# Designing a nanobody paratope against a RidA family protein

A single aromatic ring marks the site studied here: a tyrosine near the target's N-terminus, followed directly by an aspartate, in a surface otherwise made mostly of small or aliphatic residues. The target is a RidA family protein from Myxococcia, and the binder is a nanobody. No molecule in this chapter has been produced or assayed; the structures and the binding effects are all computed.

Target sequence: MQTQYDDWHIAPGLLVGDTLYCSGQIGIGPDGSLSSDPATQFAQAFETVGKILEAAGGGFEDIVEISSFHIDLLDHMETFTKTRAHYIQKPYPAETAVGVAELGIPGALVEIKATAVLQGSQE

Starting nanobody: EVQLVESGGGLVQAGGSLRLSCVASGITISGSLLAWYRQPPGNERDWVATIVGDSLRYADSVKGRFTVSRDNAKNTLYLQMNSLEPEDTATYYCWDLNHEIWGQGTLVTVSS

Modelled complex:
């Protein structure tokens, strides 16, 4: 199986001390496909970020900075904002959202990059 | 063949202990973020513990009772489970985040 780590030399998440650096995530679903529905694609991108957070012992509340990179941002802004609200809760992170000319995978509408500071569950 | 294989599950009475192993083949786990998850019967898969480098993290429900460790020479991840309780009953899975691969699971049943 081809992976980001072995084939592209990208760690899905990198923990340095208490700080988790998540690589950018797109909305590829569990079946390996991108939905043509923006809301579904955006939700899946957040779900994938969430899996990285969880694997490190964290959650969305630990995110301190989030950047999103969009195809046709202004057309999708309302949908993205509604989707984001289901995942990003208080305390709110620092945020940037920008439109870009293209993303690295055909059909991708968003790429989400997060940085988290993990609290608490250390031995 | 690339795989993670859990073992060491079984039936144990409350208050008992078990040690789970997760042996990797086809990949090297020494640099990976490695985690244990568990899935109680009829429930979702829950995070249990993580080891990456020298960092250890535990879910609140297992803190003080479970210990995660890694033996790089044996390419093996361990979960030592002490003071087991009936709510620890679940199928336990290992996960290598870097390689994005799950083990097959090993069943732990804790009787009251």
């Amino acid at each position: 199986m081809q992976t980001q780590y072995d084939d592209w030399h990208i760690a899905p998440g990198l923990l340095v001390g208490d700080t988790l650096y998540c690589s950018g995530q797109i909305g590829i679903g569990p079946d390996g496909s991108l939905s043509s529905d923006p809301a579904t694609q955006f939700a899946q991108a957040f779900e994938t970020v969430g899996k990285i957070l969880e694997a490190a012992g964290g959650g969305f509340e630990d995110i301190v900075e989030i950047s999103s990179f969009h195809i046709d941002l202004l057309d999708h802004m309302e949908t993205f904002t509604k989707t984001r609200a289901h995942y990003i809760q208080k305390p709110y992170p620092a945020e940037t959202a920008v439109g870009v000319a293209e993303l690295g995978i055909p059909g991708a509408l968003v790429e989400i990059k997060a940085t988290a500071v993990l609290q608490g569950s250390q031995e | 063949e690339v795989q993670l294989v859990e073992s060491g599950g079984g039936l144990v009475q409350a208050g008992g202990s078990l040690r789970l192993s997760c042996v990797a083949s086809g990949i090297t786990i020494s640099g990976s973020l490695l985690a244990w998850y568990r899935q109680p019967p009829g429930n979702e898969r829950d995070w249990v513990a993580t080891i990456v480098g020298d960092s250890l993290r535990y879910a609140d429900s297992v803190k003080g009772r479970f210990t995660v460790s890694r033996d790089n020479a044996k390419n093996t991840l361990y979960l030592q489970m002490n003071s087991l309780e009936p709510e620890d009953t679940a199928t336990y899975y290992c996960w290598d985040l870097n390689h994005e691969i799950w083990g097959q699971g090993t069943l732990v049943t804790v009787s009251s």

Numbering runs sequentially along each chain, not by an antibody scheme. The ring is the target's Tyr5 and the acid its Asp6; the binder's CDR3 residues Asn98 and His99 reach them. Binder Leu97 packs against the target's Pro12, Ile52 and Ala55, while CDR2 lies along the strand around Leu15 and the C-terminal stretch from Leu118. Each mutant below is compared with the working design, the best found so far, which at first is the starting nanobody.

## 1. Ser55Trp

The mutant Ser55Trp ranks far worse than the working design, which stays unchanged. Ser55, in CDR2, only grazes the target's Leu15 and Gly17. With tryptophan there, the model finds no dependable placement of the binder. A likely reason is size: the large ring may not fit where a small serine sat.

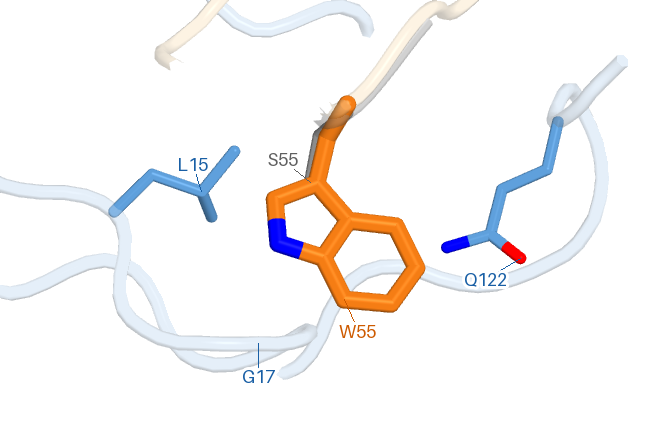
Ser55Trp, laid onto the earlier design's pose, near target Leu15, Gly17 and Gln122; old side chain gray, new one orange, target residues blue. Throughout, dashed lines are the polar contacts of just the one model drawn; some don't hold up in repeat predictions, and the text doesn't count them.

## 2. Leu56Gln

The mutation Leu56Gln is superior by the score, and it becomes part of the working design. Leu56, in CDR2, packs against the target's Glu123 and pairs with it backbone to backbone. Gln56 instead makes its backbone pairing with the target's Gln122. Glutamine is polar, which probably suits this polar, charged edge better than leucine does.

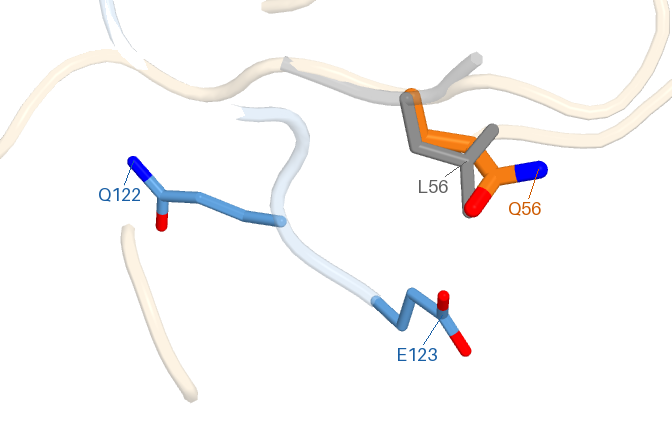
Leu56Gln beside target Gln122 and Glu123.

## 3. Val52Asn

With Val52Asn, computed binding goes up, and the mutation is carried forward. Val52, in CDR2, packs on the target's Leu15. Asn52 keeps that packing and adds a side-chain hydrogen bond to the Leu15 backbone, a plausible source of the gain. Nearby, binder Trp47 moves its packing from the target's Glu54 to Ala56, Thr50 also packs on Ala56, and Ser55 now packs on Leu15. In exchange, Leu33 loses Ala56 and Tyr37 loses a hydrogen bond to Glu54.

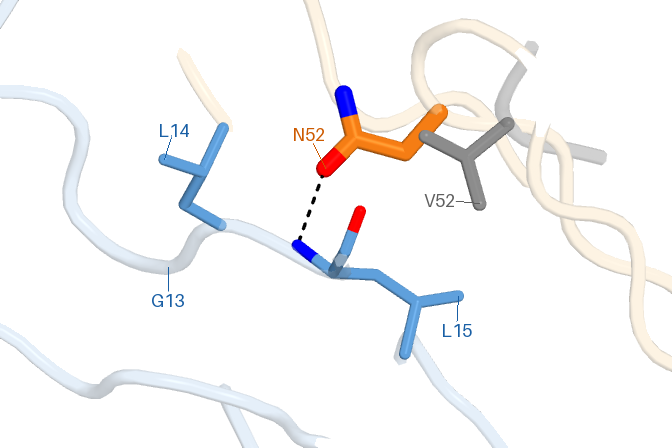
Val52Asn beside target Gly13, Leu14 and Leu15.

## 4. Leu33Lys

Leu33Lys is expected to reduce affinity severely, so the working design stands. Leu33, in CDR1, packs on the target's Ala55. The lysine mutant yields no reliable pose. Placing a positive charge against a small, nonpolar alanine probably costs more than it returns.

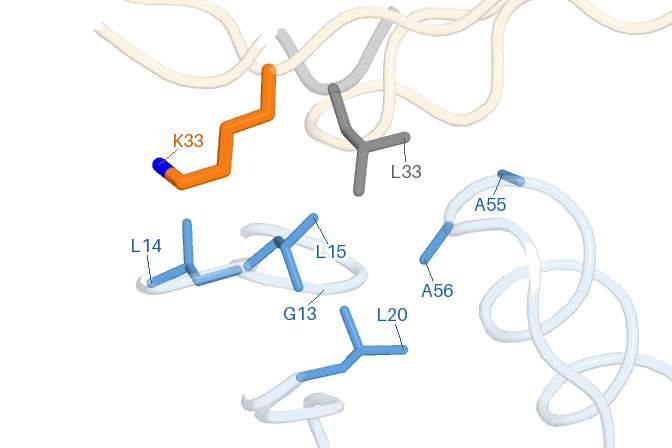
Leu33Lys near target Gly13, Leu14, Leu15, Leu20, Ala55 and Ala56.

## 5. Thr50Ala

Thr50Ala leaves the ranking about level, and the working design is kept. Thr50, in CDR2, hydrogen-bonds through its side chain to the backbone of the target's Ala55 and packs on Ala56. Ala50 merely skims both residues. Meanwhile, binder Trp47 gains a hydrogen bond to the Glu54 backbone and packing on Ala55, which may offset the loss.

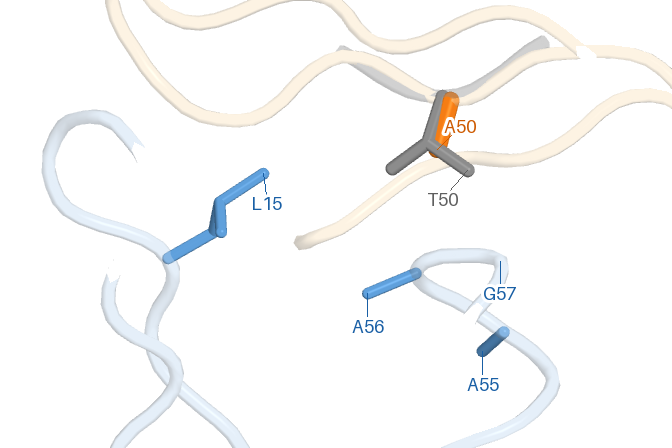
Thr50Ala near target Leu15, Ala55, Ala56 and Gly57.

## 6. Ser55Thr

The mutant Ser55Thr scores about as well as the working design and does not replace it. Ser55 now packs on the target's Leu15 and hydrogen-bonds to the Gly17 backbone. Thr55 preserves both contacts and adds packing on Gln122. Threonine keeps serine's hydroxyl, which fits the small effect; the added contact brings no visible benefit.

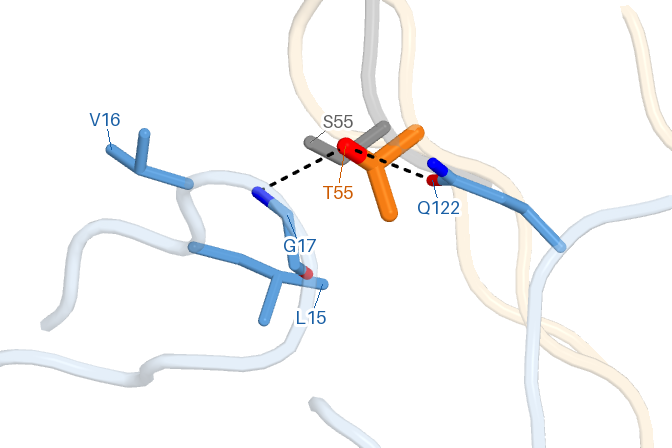
Ser55Thr near target Leu15, Val16, Gly17 and Gln122.

## 7. Gly31Leu

Gly31Leu ranks worse, and the working design is retained. Gly31, in CDR1, has only marginal contact with the target's Tyr5, and Leu31 has no lasting contact at all. The differences appear elsewhere: binder Leu33 gains Leu15 and Ala56, and Trp47 packs on Glu54 rather than Ala56. Ser55, however, loses both Leu15 and its bond to the Gly17 backbone. The bulkier side chain may unsettle its neighbors without earning a contact of its own.

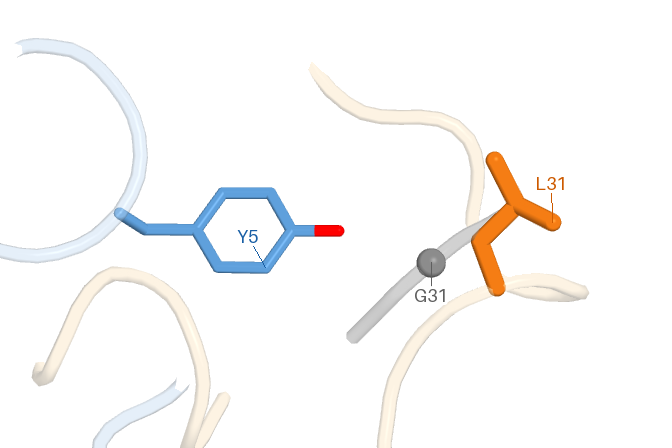
Gly31Leu near target Tyr5.

## 8. Gly31Ile + Tyr58Asp + Leu97Val

The triple mutant Gly31Ile + Tyr58Asp + Leu97Val is far inferior by the score, and none of its mutations is kept. Gly31 and Tyr58 begin with only light contacts, to the target's Tyr5 and to Ser121 and Glu123 respectively; their replacements hold none. Leu97, in CDR3, packs on Pro12, Ile52 and Ala55, whereas Val97 touches this patch only weakly. Binder Leu33, Trp47 and Ser55 also lose packing on Ala55, Ala56 and Leu15, despite new contacts from Ala35, Tyr37 and Trp47 to Ala55 and Glu54. Valine's smaller size may contribute, but the three effects cannot be separated.

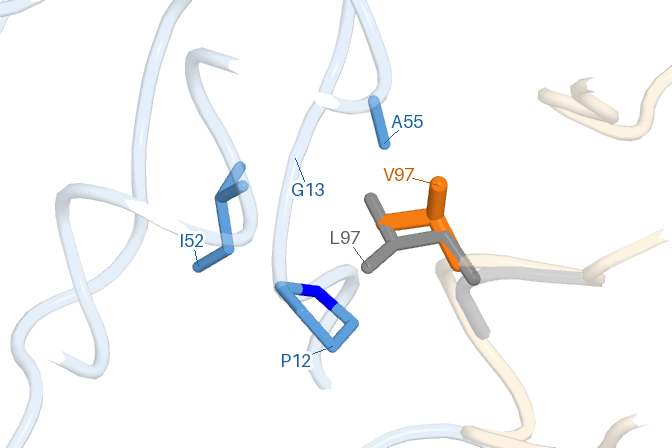
Leu97Val near target Pro12, Gly13, Ile52 and Ala55.

## 9. Gln56Glu

Gln56Glu makes next to no difference to computed binding, and the working design remains. In the current pose, Gln56 has just a faint contact with the target's Glu123, and Glu56 has no stable one. With so little resting on this side chain, a near-neutral result is unsurprising.

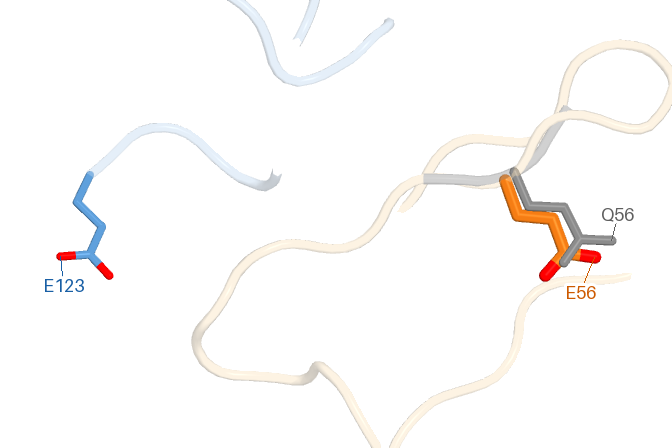
Gln56Glu near target Glu123.

## 10. Thr50Phe + Gln56Asn + Leu97Asn

Thr50Phe + Gln56Asn + Leu97Asn ranks far worse, and the working design is unchanged. Thr50 gives up its bond to the target's Ala55 backbone and its packing on Ala56; Leu97 gives up Pro12, Ile52 and Ala55; Gln56 has little to lose. No trustworthy pose emerges. Polar asparagine is probably a poor match for the nonpolar patch under Leu97, though the combination hides each mutation's share.

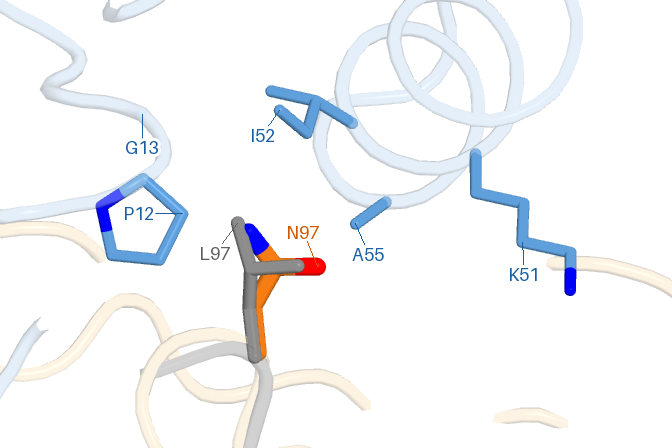
Leu97Asn, laid onto the earlier design's pose, near target Pro12, Gly13, Lys51, Ile52 and Ala55.

## 11. Arg57Tyr

For Arg57Tyr, computed binding goes down steeply, and the mutation is dropped. Arg57, in CDR2, packs on the target's Leu15 and Leu118 while its side chain hydrogen-bonds to the backbones of Ala56 and Gln119. The tyrosine version has no well-defined pose. Tyrosine can pack, but it has fewer polar groups than arginine, which may leave part of this network unmet.

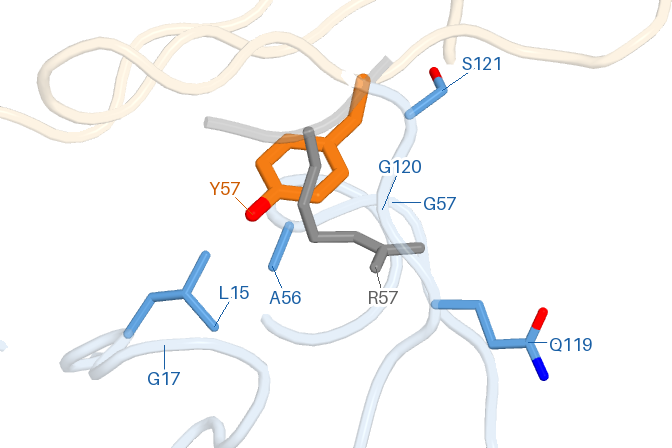
Arg57Tyr near target Leu15, Gly17, Ala56, Gly57, Gln119, Gly120 and Ser121.

## 12. Ser55Trp + His99Arg + Glu100Asp

The combination Ser55Trp + His99Arg + Glu100Asp is expected to enhance affinity, and all three mutations enter the working design. Trp55 packs on the target's Leu15, Val16 and Gly17, though Ser55's bond to the Gly17 backbone is gone. In CDR3, His99 packs on Tyr5 and hydrogen-bonds to Asp6; Arg99 adds Thr3 and forms a salt bridge with Asp6. Glu100 hardly meets Thr3, but Asp100 forms a salt bridge with Lys51 and packs on it. Binder Trp95 gains packing on Lys51 and Ala55, and Tyr37 trades packing on Glu54 for a hydrogen bond to its backbone. The paired opposite charges plausibly help, but no single mutation can claim the gain.

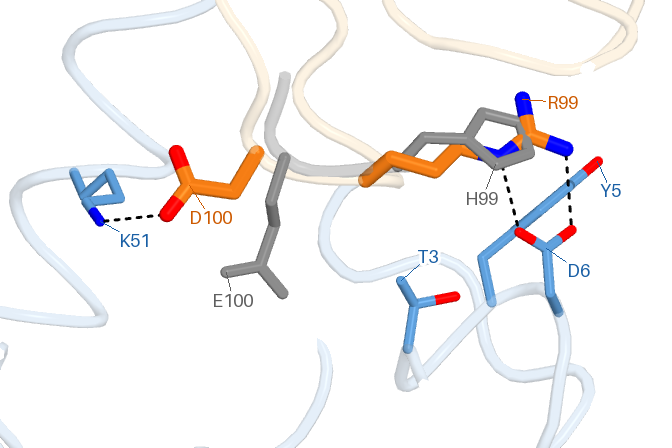
His99Arg and Glu100Asp near target Thr3, Tyr5, Asp6 and Lys51.

## 13. Arg57Gly + Trp95Tyr + Asn98Met

Arg57Gly + Trp95Tyr + Asn98Met ranks far worse, leaving the working design in place. Arg57 now packs on the target's Leu15, Leu118 and Ser121 and bonds to the Ala56 and Gln119 backbones; Trp95 packs on Lys51 and Ala55; Asn98 packs on Tyr5 and Pro12. The mutant has no confident arrangement on the target. Glycine has no side chain to replace arginine's contacts, a probable part of the loss, but the other two changes may matter as well.

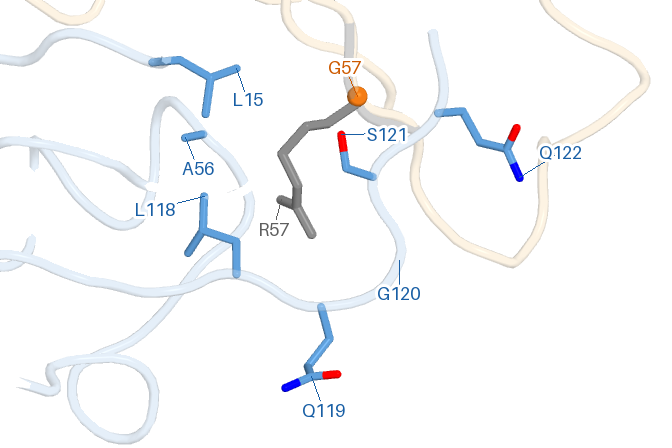
Arg57Gly, laid onto the earlier design's pose, near target Leu15, Ala56, Leu118, Gln119, Gly120, Ser121 and Gln122.

## 14. Leu33Arg

Leu33Arg is far inferior by the score, and the working design holds. Leu33 packs on the target's Ala55; with arginine, the predicted complex loses its definition. As with lysine here, a charged side chain is probably ill-suited to a nonpolar contact.

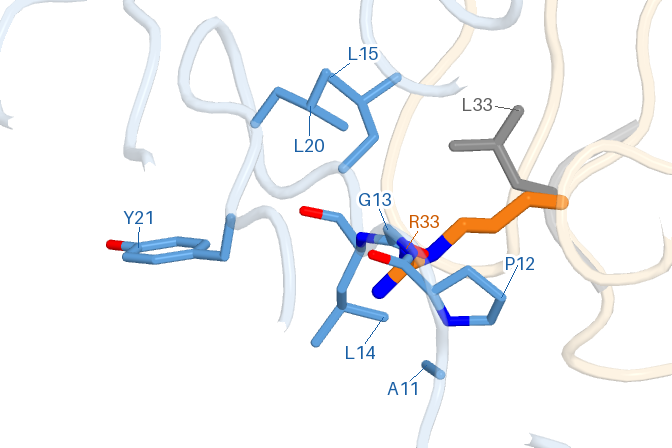
Leu33Arg, laid onto the earlier design's pose, near target Ala11, Pro12, Gly13, Leu14, Leu15, Leu20 and Tyr21.

## 15. Thr50Asp

Thr50Asp is predicted to weaken binding greatly, and it is not adopted. Thr50 bonds to the target's Ala55 backbone and packs on Ala56. In the mutant the binder sits differently: Asp50 contacts the target's His86, with a hydrogen bond, and lies close to the like-charged Glu47. Since alanine is tolerated at this position, the added negative charge is a likelier culprit than the lost threonine contacts.

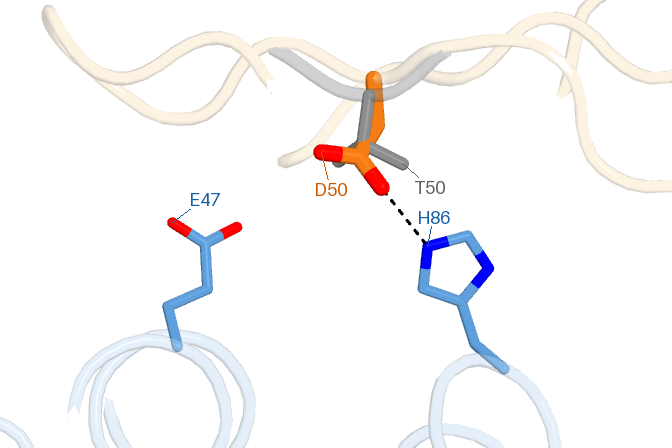
Thr50Asp, with the old binder laid onto the new pose, near target Glu47 and His86.

## 16. Leu33Phe + Arg57His + Arg99Tyr

The mutant Leu33Phe + Arg57His + Arg99Tyr ranks worse, so the working design continues. Phe33 reaches more of the target than Leu33 does, packing on Gly13, Leu15, Ala55 and Ala56. His57 keeps arginine's packing but has one backbone hydrogen bond, to Gly17, in place of two. Tyr99 still meets Thr3 and Tyr5, yet holds Asp6 by a hydrogen bond instead of a salt bridge. Binder Tyr37 and Trp47 rearrange around Glu54 and Ala55, while Thr50 loses Ala56 and Trp55 loses Leu15. Weaker polar and charged contacts may outweigh the added packing, though the shares remain unresolved.

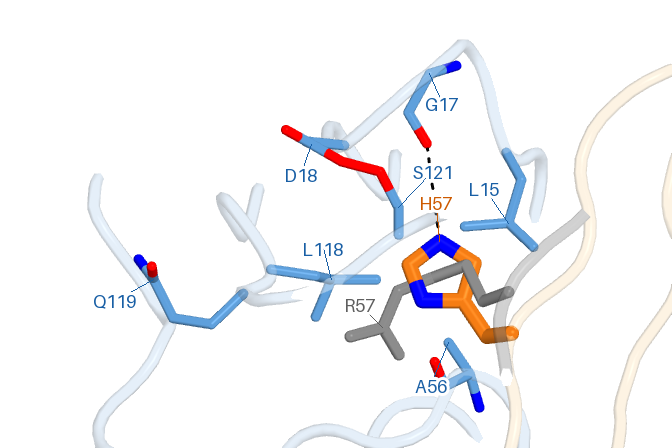
Arg57His near target Leu15, Gly17, Asp18, Ala56, Leu118, Gln119 and Ser121.

## 17. Arg57Trp

Arg57Trp sends computed binding sharply down, and the working design is kept. Arg57's packing on the target's Leu15, Leu118 and Ser121 and its bonds to the Ala56 and Gln119 backbones have no settled replacement, because the mutant's pose is uncertain. Tryptophan offers a large surface but little hydrogen-bonding capacity, a plausible handicap here.

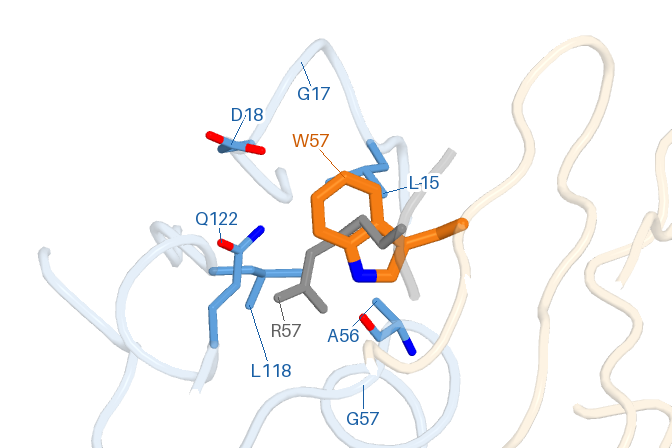
Arg57Trp near target Leu15, Gly17, Asp18, Ala56, Gly57, Leu118 and Gln122.

## 18. Trp55Tyr

Trp55Tyr ranks on a par with the working design and does not displace it. Trp55 packs on the target's Leu15, Val16 and Gly17, and Tyr55 packs on the same three residues. Both side chains are aromatic, which probably explains why they are interchangeable in the prediction.

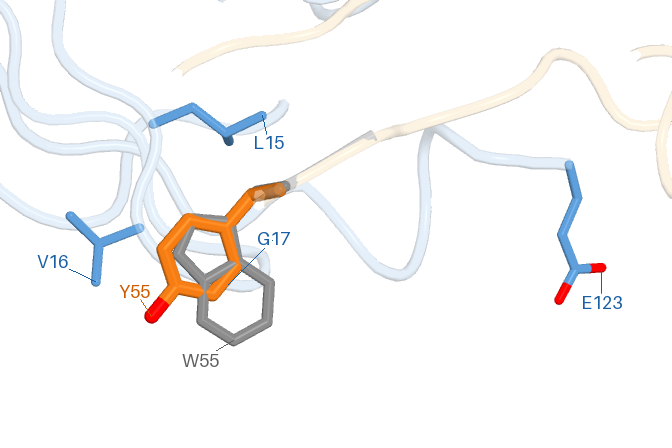
Trp55Tyr near target Leu15, Val16, Gly17 and Glu123.

## The final design and what the target wants

The overall best is the design from the twelfth mutant, carrying Val52Asn, Ser55Trp, Leu56Gln, His99Arg and Glu100Asp. It ranks far better than the starting nanobody, and its predicted interface is confident.

Final nanobody: EVQLVESGGGLVQAGGSLRLSCVASGITISGSLLAWYRQPPGNERDWVATINGDWQRYADSVKGRFTVSRDNAKNTLYLQMNSLEPEDTATYYCWDLNRDIWGQGTLVTVSS

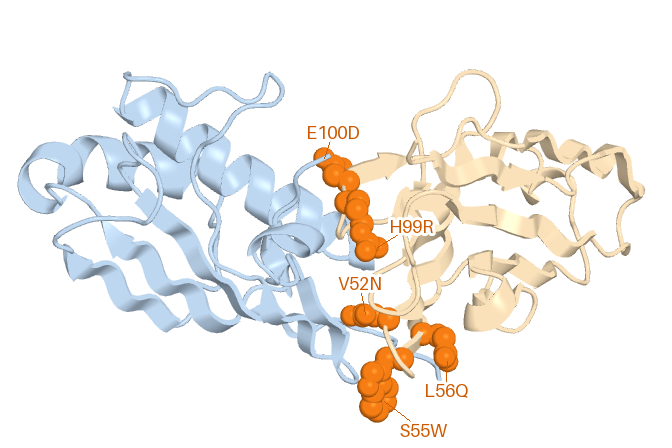
The whole final complex, target pale blue and binder pale orange, with side chains that differ from the start as orange spheres.

The predictions favor a nonpolar side chain at binder position 33, against the target's Ala55: lysine and arginine both fail badly, while phenylalanine has been seen only in a losing combination. At position 57 they favor arginine, which joins packing on Leu15 and Leu118 to bonds with the target's backbone. Tyrosine and tryptophan fail there alone, and glycine and histidine appear only in losing combinations.

Position 52 favors asparagine over valine, and position 56 favors a polar residue over leucine, with glutamine and glutamate about equal. Position 50 accepts threonine or alanine but not aspartate. Position 55 depends on context: tryptophan fails in the starting design yet belongs to a winning combination later, where tyrosine serves equally well. Leucine at position 31 is best avoided.

In CDR3, the modelled interface pairs Arg99 with the target's Asp6 and Asp100 with its Lys51. Matching these charges looks sensible, but the mutations arrived together with Ser55Trp, so their separate worth is unknown. Keeping leucine at position 97, over Pro12, Ile52 and Ala55, is likewise a reasonable but unisolated preference.